# Minibinder substitutions against molybdenum cofactor guanylyltransferase

Target, molybdenum cofactor guanylyltransferase from Streptosporangiales: MTAYGGDVFDAVILAGGRAERLGGVDKPGLEVGGTPMVGNVAAAAREAGRVVIVGPARAIPGAVFVREDPPGAGPVPALRAGLAEVTAPWVVLLAGDLPFLAPSHLSTLLAQTGAGRGVVAVDGEGREQWLLGVWEAAGLREALAAYEGRSLRGLLAPLVGRRVPLPRQAWFDCDTRDDLEEARNERAG

Starting binder: MTLRERIRRKLRRLLRGYSLDGKEKYVNLEDEDDLYRVKVTLSPDPRSPDFILEIYDIKRVEPQ

Here is the predicted structure of the unmutated complex.
């Protein structure tokens, strides 16, 4: 087993995502290739000590589901709810709508944790993917204790020690009907 | 042992160390080749070093 097993990190998956462009549906529960997208994300994080999903409960083996109170209060309250279950020193923080995320993408991020309190993925244009990263749990707790903002960017940006380019498969998310059709066609084919 | 008794034993092992905040958690676990989704809460037990595990629902998950 690698050095990135259960004593090193837990996973927190934020799966209450907006689905406005898809007609208001539960986006992480939409299926790609017969698997809910949140299920793929959980499977990518299978080496975590704990997989905590913040969102509507689903039949995903090995995951524990919690919700922020009130449900839908936003990404920072959702992170607080998930972080309450974390005991590992590092947290892999993930969106629930990454249909092609793989364990190798997480290994890449975890390998970069030696500098600072956080590692964030960047896309092909260098834009930070705030729900694809690895954060020191103590740093997150300290930041959350003092934070009065509403955005993950505002909370997480001060913690970043490394920005790591990942291939499109890692950060591809289904935001529109065209994206969903693209993802389903790739899985079917 | 009954299904409920087996699930309770598995949950006590699985959920050791999780927050005892009394808020709803959902856990998926396998038993005898079936997958179950179980709604629980965890709270402190003032009379024991163990925690109070309340099981509110056990649903067998149908295969897709």
């Amino acid at each position: 087993m690698t050095a990135y097993g259960g004593d090193v990190f837990d996973a927190v998956i934020l799966a209450g995502g907006r689905a406005e462009r898809l007609g208001g549906v539960d986006k992480p529960g939409l299926e790609v290739g017969g698997t809910p997208m949140v299920g793929n994300v959980a499977a990518a994080a299978r080496e975590a000590g704990r997989v905590v999903i913040v969102g509507p409960a689903r039949a995903i083996p090995g995951a524990v589901f919690v919700r922020e109170d009130p449900p839908g209060a936003g990404p920072v309250p959702a992170l607080r709810a998930g972080l309450a279950e974390v005991t590992a020193p590092w947290v892999v923080l993930l969106a629930g709508d990454l249909p092609f995320l793989a364990p190798s993408h997480l290994s890449t991020l975890l390998a970069q944790t030696g500098a600072g309190r956080g590692v964030v993925a960047v896309d092909g244009e260098g834009r930070e993917q705030w729900l694809l990263g690895v954060w020191e749990a103590a740093g997150l707790r300290e930041a959350l204790a003092a934070y009065e903002g509403r955005s993950l960017r505002g909370l997480l940006a001060p913690l970043v020690g490394r920005r790591v380019p990942l291939p499109r498969q890692a950060w591809f998310d289904c935001d529109t009907r065209d994206d969903l059709e693209e993802a389903r066609n790739e899985r079917a084919g | 042992m009954t299904l409920r008794e087996r699930i309770r034993r598995k949950l006590r092992r699985l959920l050791r160390g999780y927050s005892l905040d009394g808020k709803e958690k959902y856990v998926n676990l396998e038993d005898e080749d079936d997958l179950y989704r179980v709604k629980v809460t965890l709270s402190p037990d003032p009379r024991s070093p163990d925690f109070i595990l309340e099981i509110y629902d056990i649903k067998r998950v149908e295969p897709q």

All structures and binding effects described here were computed, not measured.

## Round 1: L35H

Binder residue L35, on the second strand, packed against target P61. With histidine there, predicted affinity decreased and no reliable binding pose emerged. A more polar side chain may have suited the proline less well in this design, which remained the current lead.

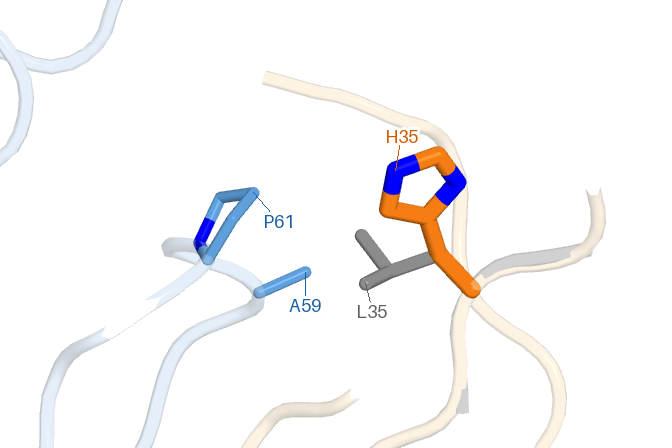
L35H (old side chain gray, new orange) overlaid on the starting pose, with target A59 and P61 in blue. In every panel, a dashed line is a polar contact in that particular model; a bond that most other predictions lack is treated as absent in the text.

## Round 2: Y18N

Y18, in a binder loop, lay against target R50, V64 and E85. The asparagine variant was inferior by the score and could not be placed with confidence. A small amide probably could not cover the same surface as the ring.

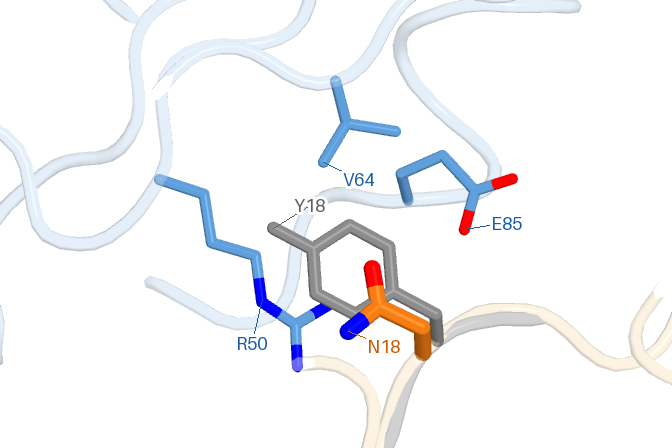
Y18N overlaid on the starting pose, with target R50, V64 and E85.

## Round 3: K25E

On the binder's first strand, K25 touched target V64 and formed a salt bridge with E85. The predicted effect of glutamate was negative. Its pose was uncertain, plausibly because attraction to E85 had become repulsion.

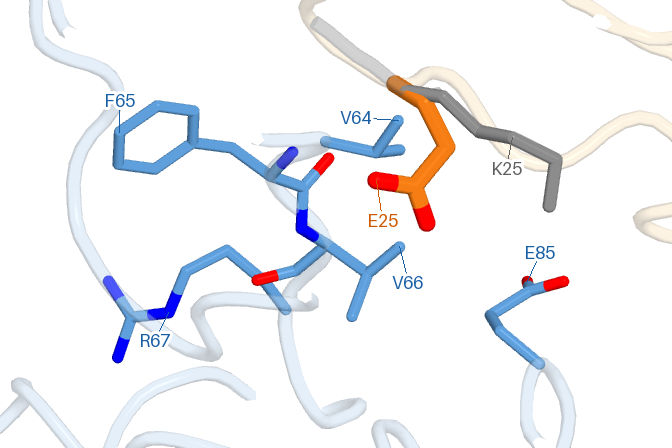
K25E overlaid on the starting pose, near target V64, F65, V66, R67 and E85.

## Round 4: Y26S

Binder Y26 rested on target A57 and hydrogen-bonded with F65, backbone to backbone. Serine decreased predicted affinity and left no dependable pose. It could in principle make the same backbone bond, so lost ring packing or weaker strand propensity was the likelier cause.

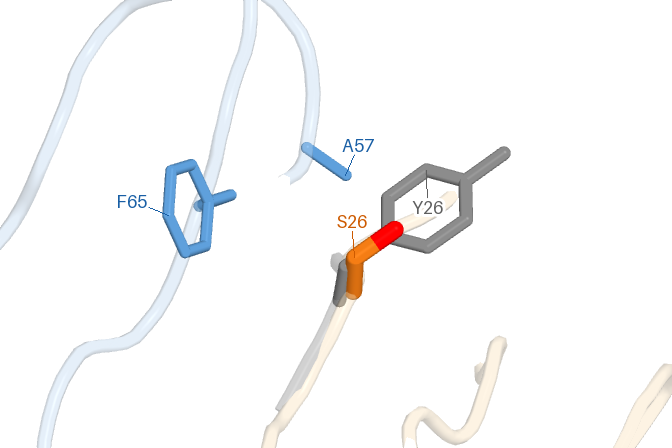
Y26S overlaid on the starting pose, with target A57 and F65.

## Round 5: Y18I

Isoleucine replaced the binder tyrosine that spanned target R50, V64 and E85. The variant was inferior by the score, with its placement unresolved. Together with Y18N, this suggested that the broad ring mattered more than hydrophobicity alone.

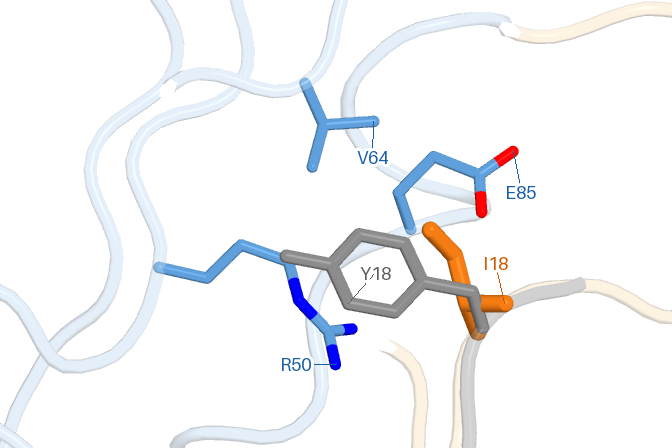
Y18I with target R50, V64 and E85.

## Round 6: E24K

The binder's loop residue E24 only grazed target F65 and V66. Reversing its charge had a negative predicted effect, and no convincing complex formed. Such faint contacts did not explain the result.

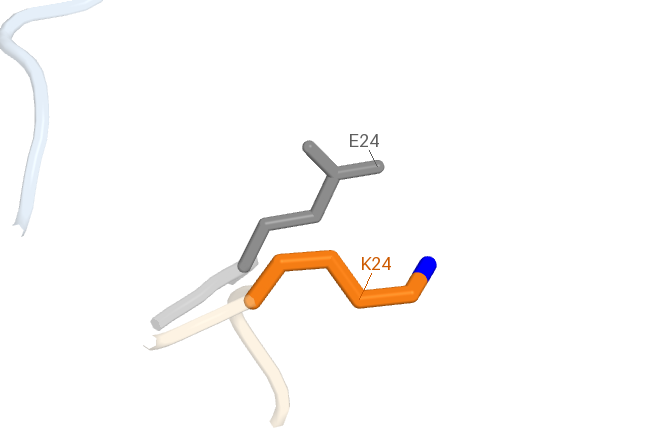
E24K, with no target residue close enough to draw.

## Round 7: V61I

V61, near the binder's C-terminus, sat against target A59. Predicted affinity decreased with isoleucine, and the pose became uncertain. The fit may have been tight, or the starting interface so marginal that even a mild substitution unsettled it.

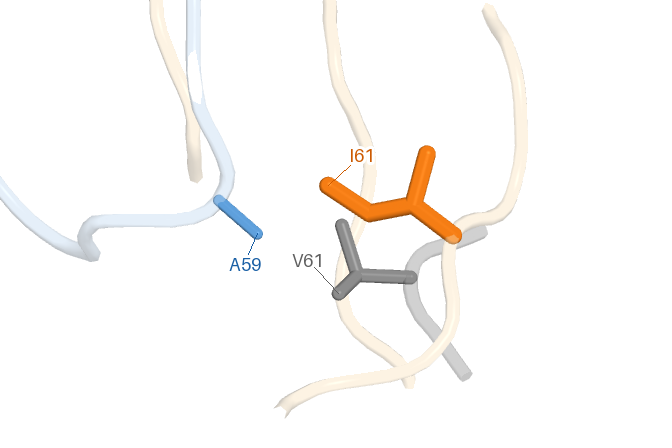
V61I beside target A59.

## Round 8: S19R

Binder loop residue S19 hydrogen-bonded to target E85 through both backbone and side chain. By the score, arginine was inferior, and it gave no trustworthy pose. Although its charge complemented E85, it was probably too long to reproduce serine's close-range bonding.

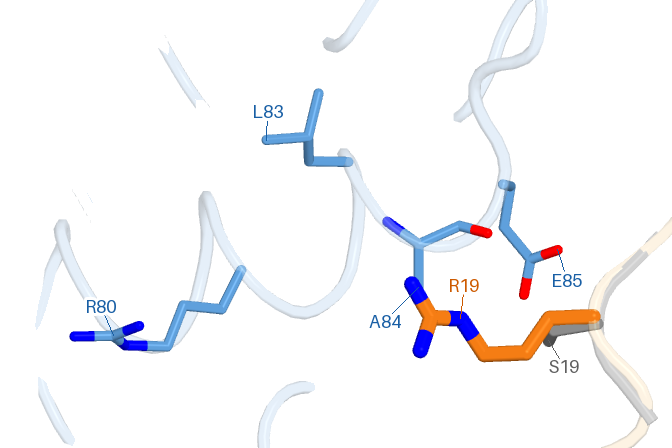
S19R overlaid on the starting pose, near target R80, L83, A84 and E85.

## Round 9: Y18Q

Glutamine took the place of binder Y18, which packed against target R50, V64 and E85. The predicted effect was negative, with no settled pose. As with asparagine and isoleucine, the missing aromatic surface was the likely reason.

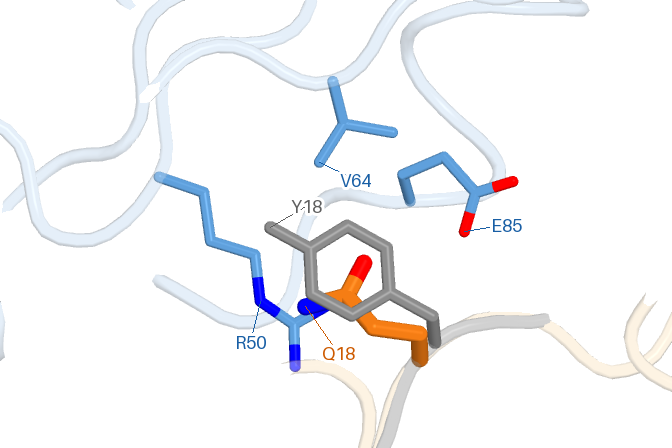
Y18Q overlaid on the starting pose, with target R50, V64 and E85.

## Round 10: S19N

Asparagine replaced binder S19, the hydrogen-bonding partner of target E85. Predicted affinity decreased, and the binder was not reliably positioned. Both replacements were larger than serine, suggesting that its compact hydroxyl suited this spot. The starting design was still the current lead.

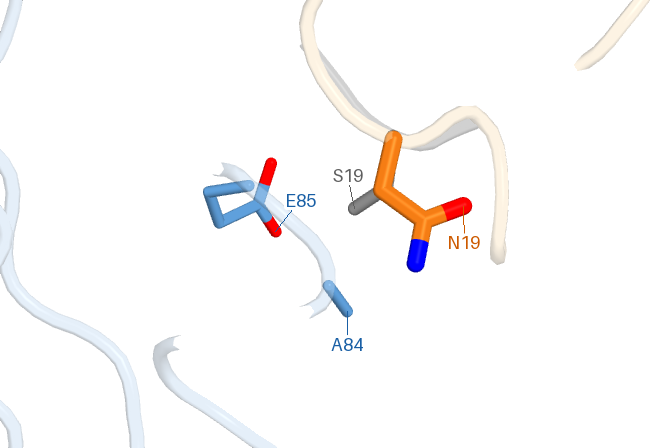
S19N with target A84 and E85.

## Round 11: L14K

L14, on the binder's first helix, had no consistent contact with the target. With lysine, predicted affinity increased greatly, and the variant became the current lead. K14 hydrogen-bonded to the backbone of target G62, and binder Q64 gained a bond to the backbone of A59. The long, amine-tipped side chain probably anchored the helix to a loop carbonyl, which leucine could not do.

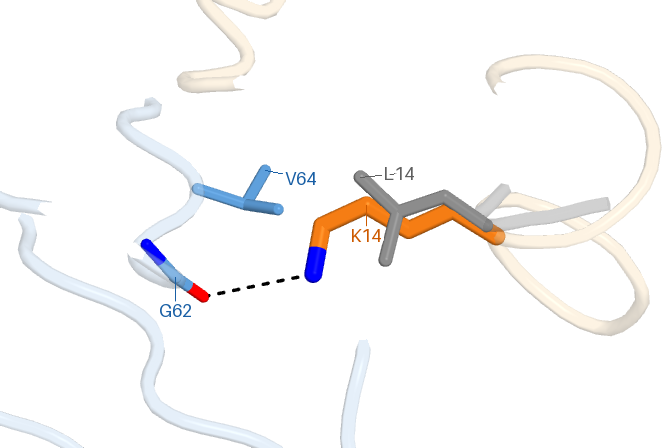
L14K with target G62 and V64.

## Round 12: L35H

In the current lead, which carried K14, binder L35 packed against both A59 and P61 of the target. Histidine was far inferior by the score and yielded no credible pose. In these surroundings it seemed unable to replace leucine's nonpolar packing.

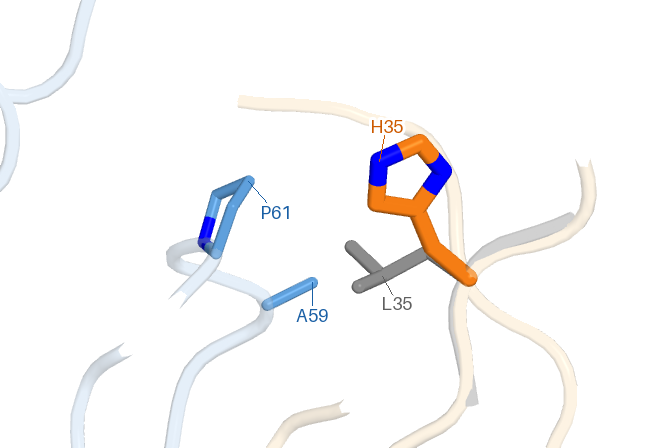
L35H overlaid on the L14K design's pose, with target A59 and P61.

## Round 13: N28D

N28, on the binder's first strand, hydrogen-bonded to the backbone of target R58, I60 and A63 and packed against A59 and I60. Aspartate had a strongly negative predicted effect, leaving the pose undetermined. Despite its similar shape, it lacks the amide's hydrogen-bond donor and would probably have pressed a negative charge against backbone carbonyls.

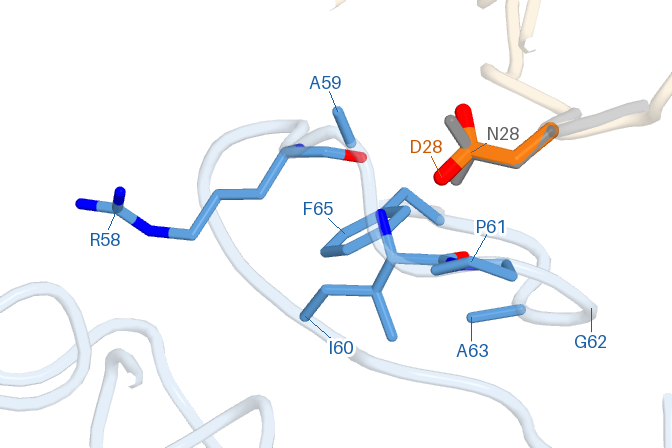
N28D overlaid on the L14K design's pose, with target R58 through A63 and F65.

## Round 14: E24I

Isoleucine replaced binder E24, which brushed target F65 and V66. Predicted affinity was essentially unchanged, so the current lead was kept. I24 touched the same residues just as lightly, suggesting that the acid was dispensable here and that a nonpolar group found little to grip.

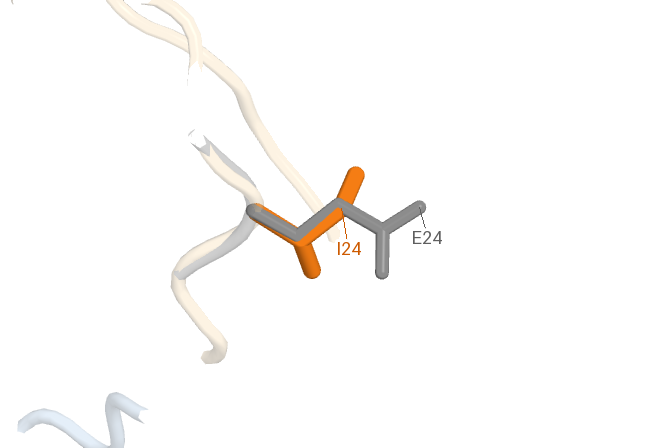
E24I, with no target residue near enough to show.

## Round 15: R37L

R37, on the binder's second strand, made only glancing contact with target A57 and R58. The leucine variant was far superior by the score and became the current lead, retaining K14. L37 also touched those residues only lightly, while binder N28 gained packing against target P61. Removing a positive charge near R58 may have let the binder settle closer, though the contacts explained the size of the gain only in part.

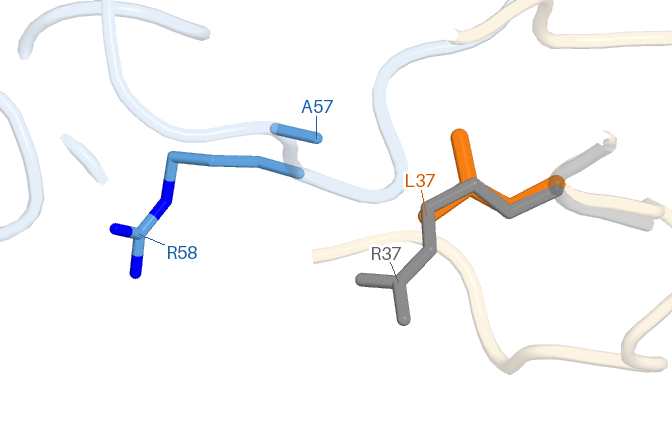
R37L with target A57 and R58.

## Round 16: L35H

Binder L35 still lay against target A59 and P61, now in a design carrying K14 and L37. The predicted effect of histidine was positive, and it was carried into the current lead. H35 packed against P61 alone, and binder Q64 lost a hydrogen bond to the backbone of A59, so the contacts did not account for the gain. The difference from round 12 was R37L. Since positions 35 and 37 share a face of the strand, histidine may have fitted only once the neighboring arginine was gone.

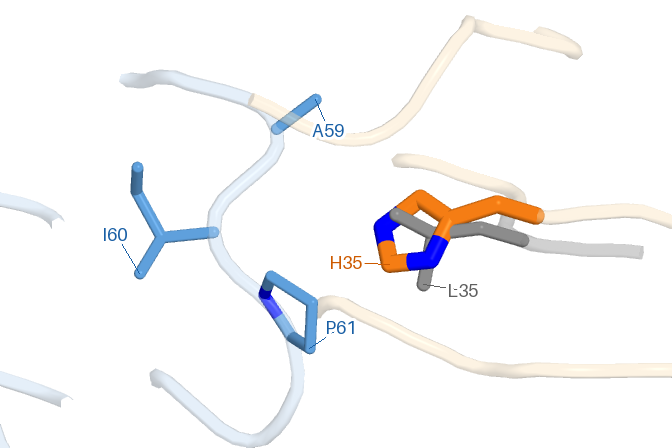
L35H with target A59, I60 and P61.

## Round 17: P63A

P63, in the binder's tail, packed against target P61. Alanine was about equal by the score and was not adopted. It kept the contact, suggesting that proline's ring was not essential.

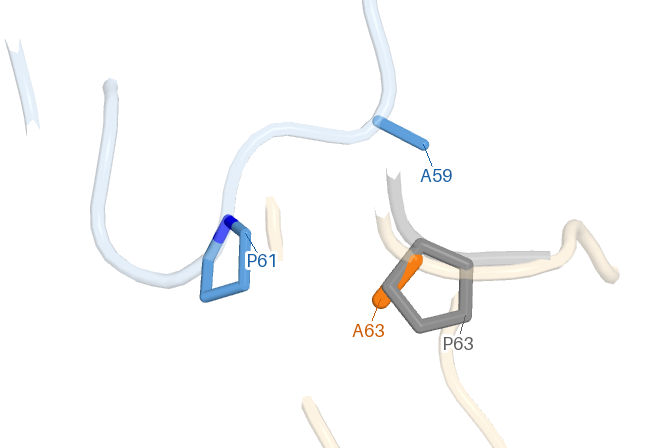
P63A with target A59 and P61.

## The best design

The best design came from round 16 and combined L14K, R37L and L35H. It was far superior to the start by the score, with a confidently predicted interface.

Final binder: MTLRERIRRKLRRKLRGYSLDGKEKYVNLEDEDDHYLVKVTLSPDPRSPDFILEIYDIKRVEPQ

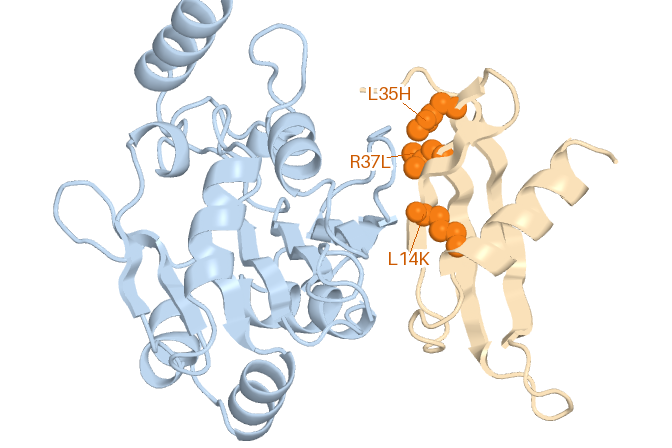
The final complex, with the target pale blue, the binder pale orange and the substituted side chains as orange spheres.

## What the predictions favored

At the target loop from A57 to A63, the predictions favored hydrogen-bond donors aimed at the backbone: asparagine at binder position 28 and lysine at 14. Nonpolar contacts surrounded them, with binder V61 on target A59 and proline or alanine at binder position 63 on target P61. Leucine was preferred to arginine at binder position 37, beside target R58, and histidine at 35 helped only with that leucine present.

Along the target strand at V64 and F65, the favored binder paired backbones through Y26, whose ring covered target A57, and packed V27 against V64. Around target R50 and E85, it used an aromatic ring at 18, a small hydroxyl at 19 and a positive charge at 25.

The predictions argued against acids at binder positions 25 and 28, loss of the ring at 18 or 26, and larger side chains at 19 or 61. Position 24 offered no gain, and lysine there was unfavorable. Because L35H reversed its effect as the binder changed, substitutions rejected in the starting design might fare differently in the final one.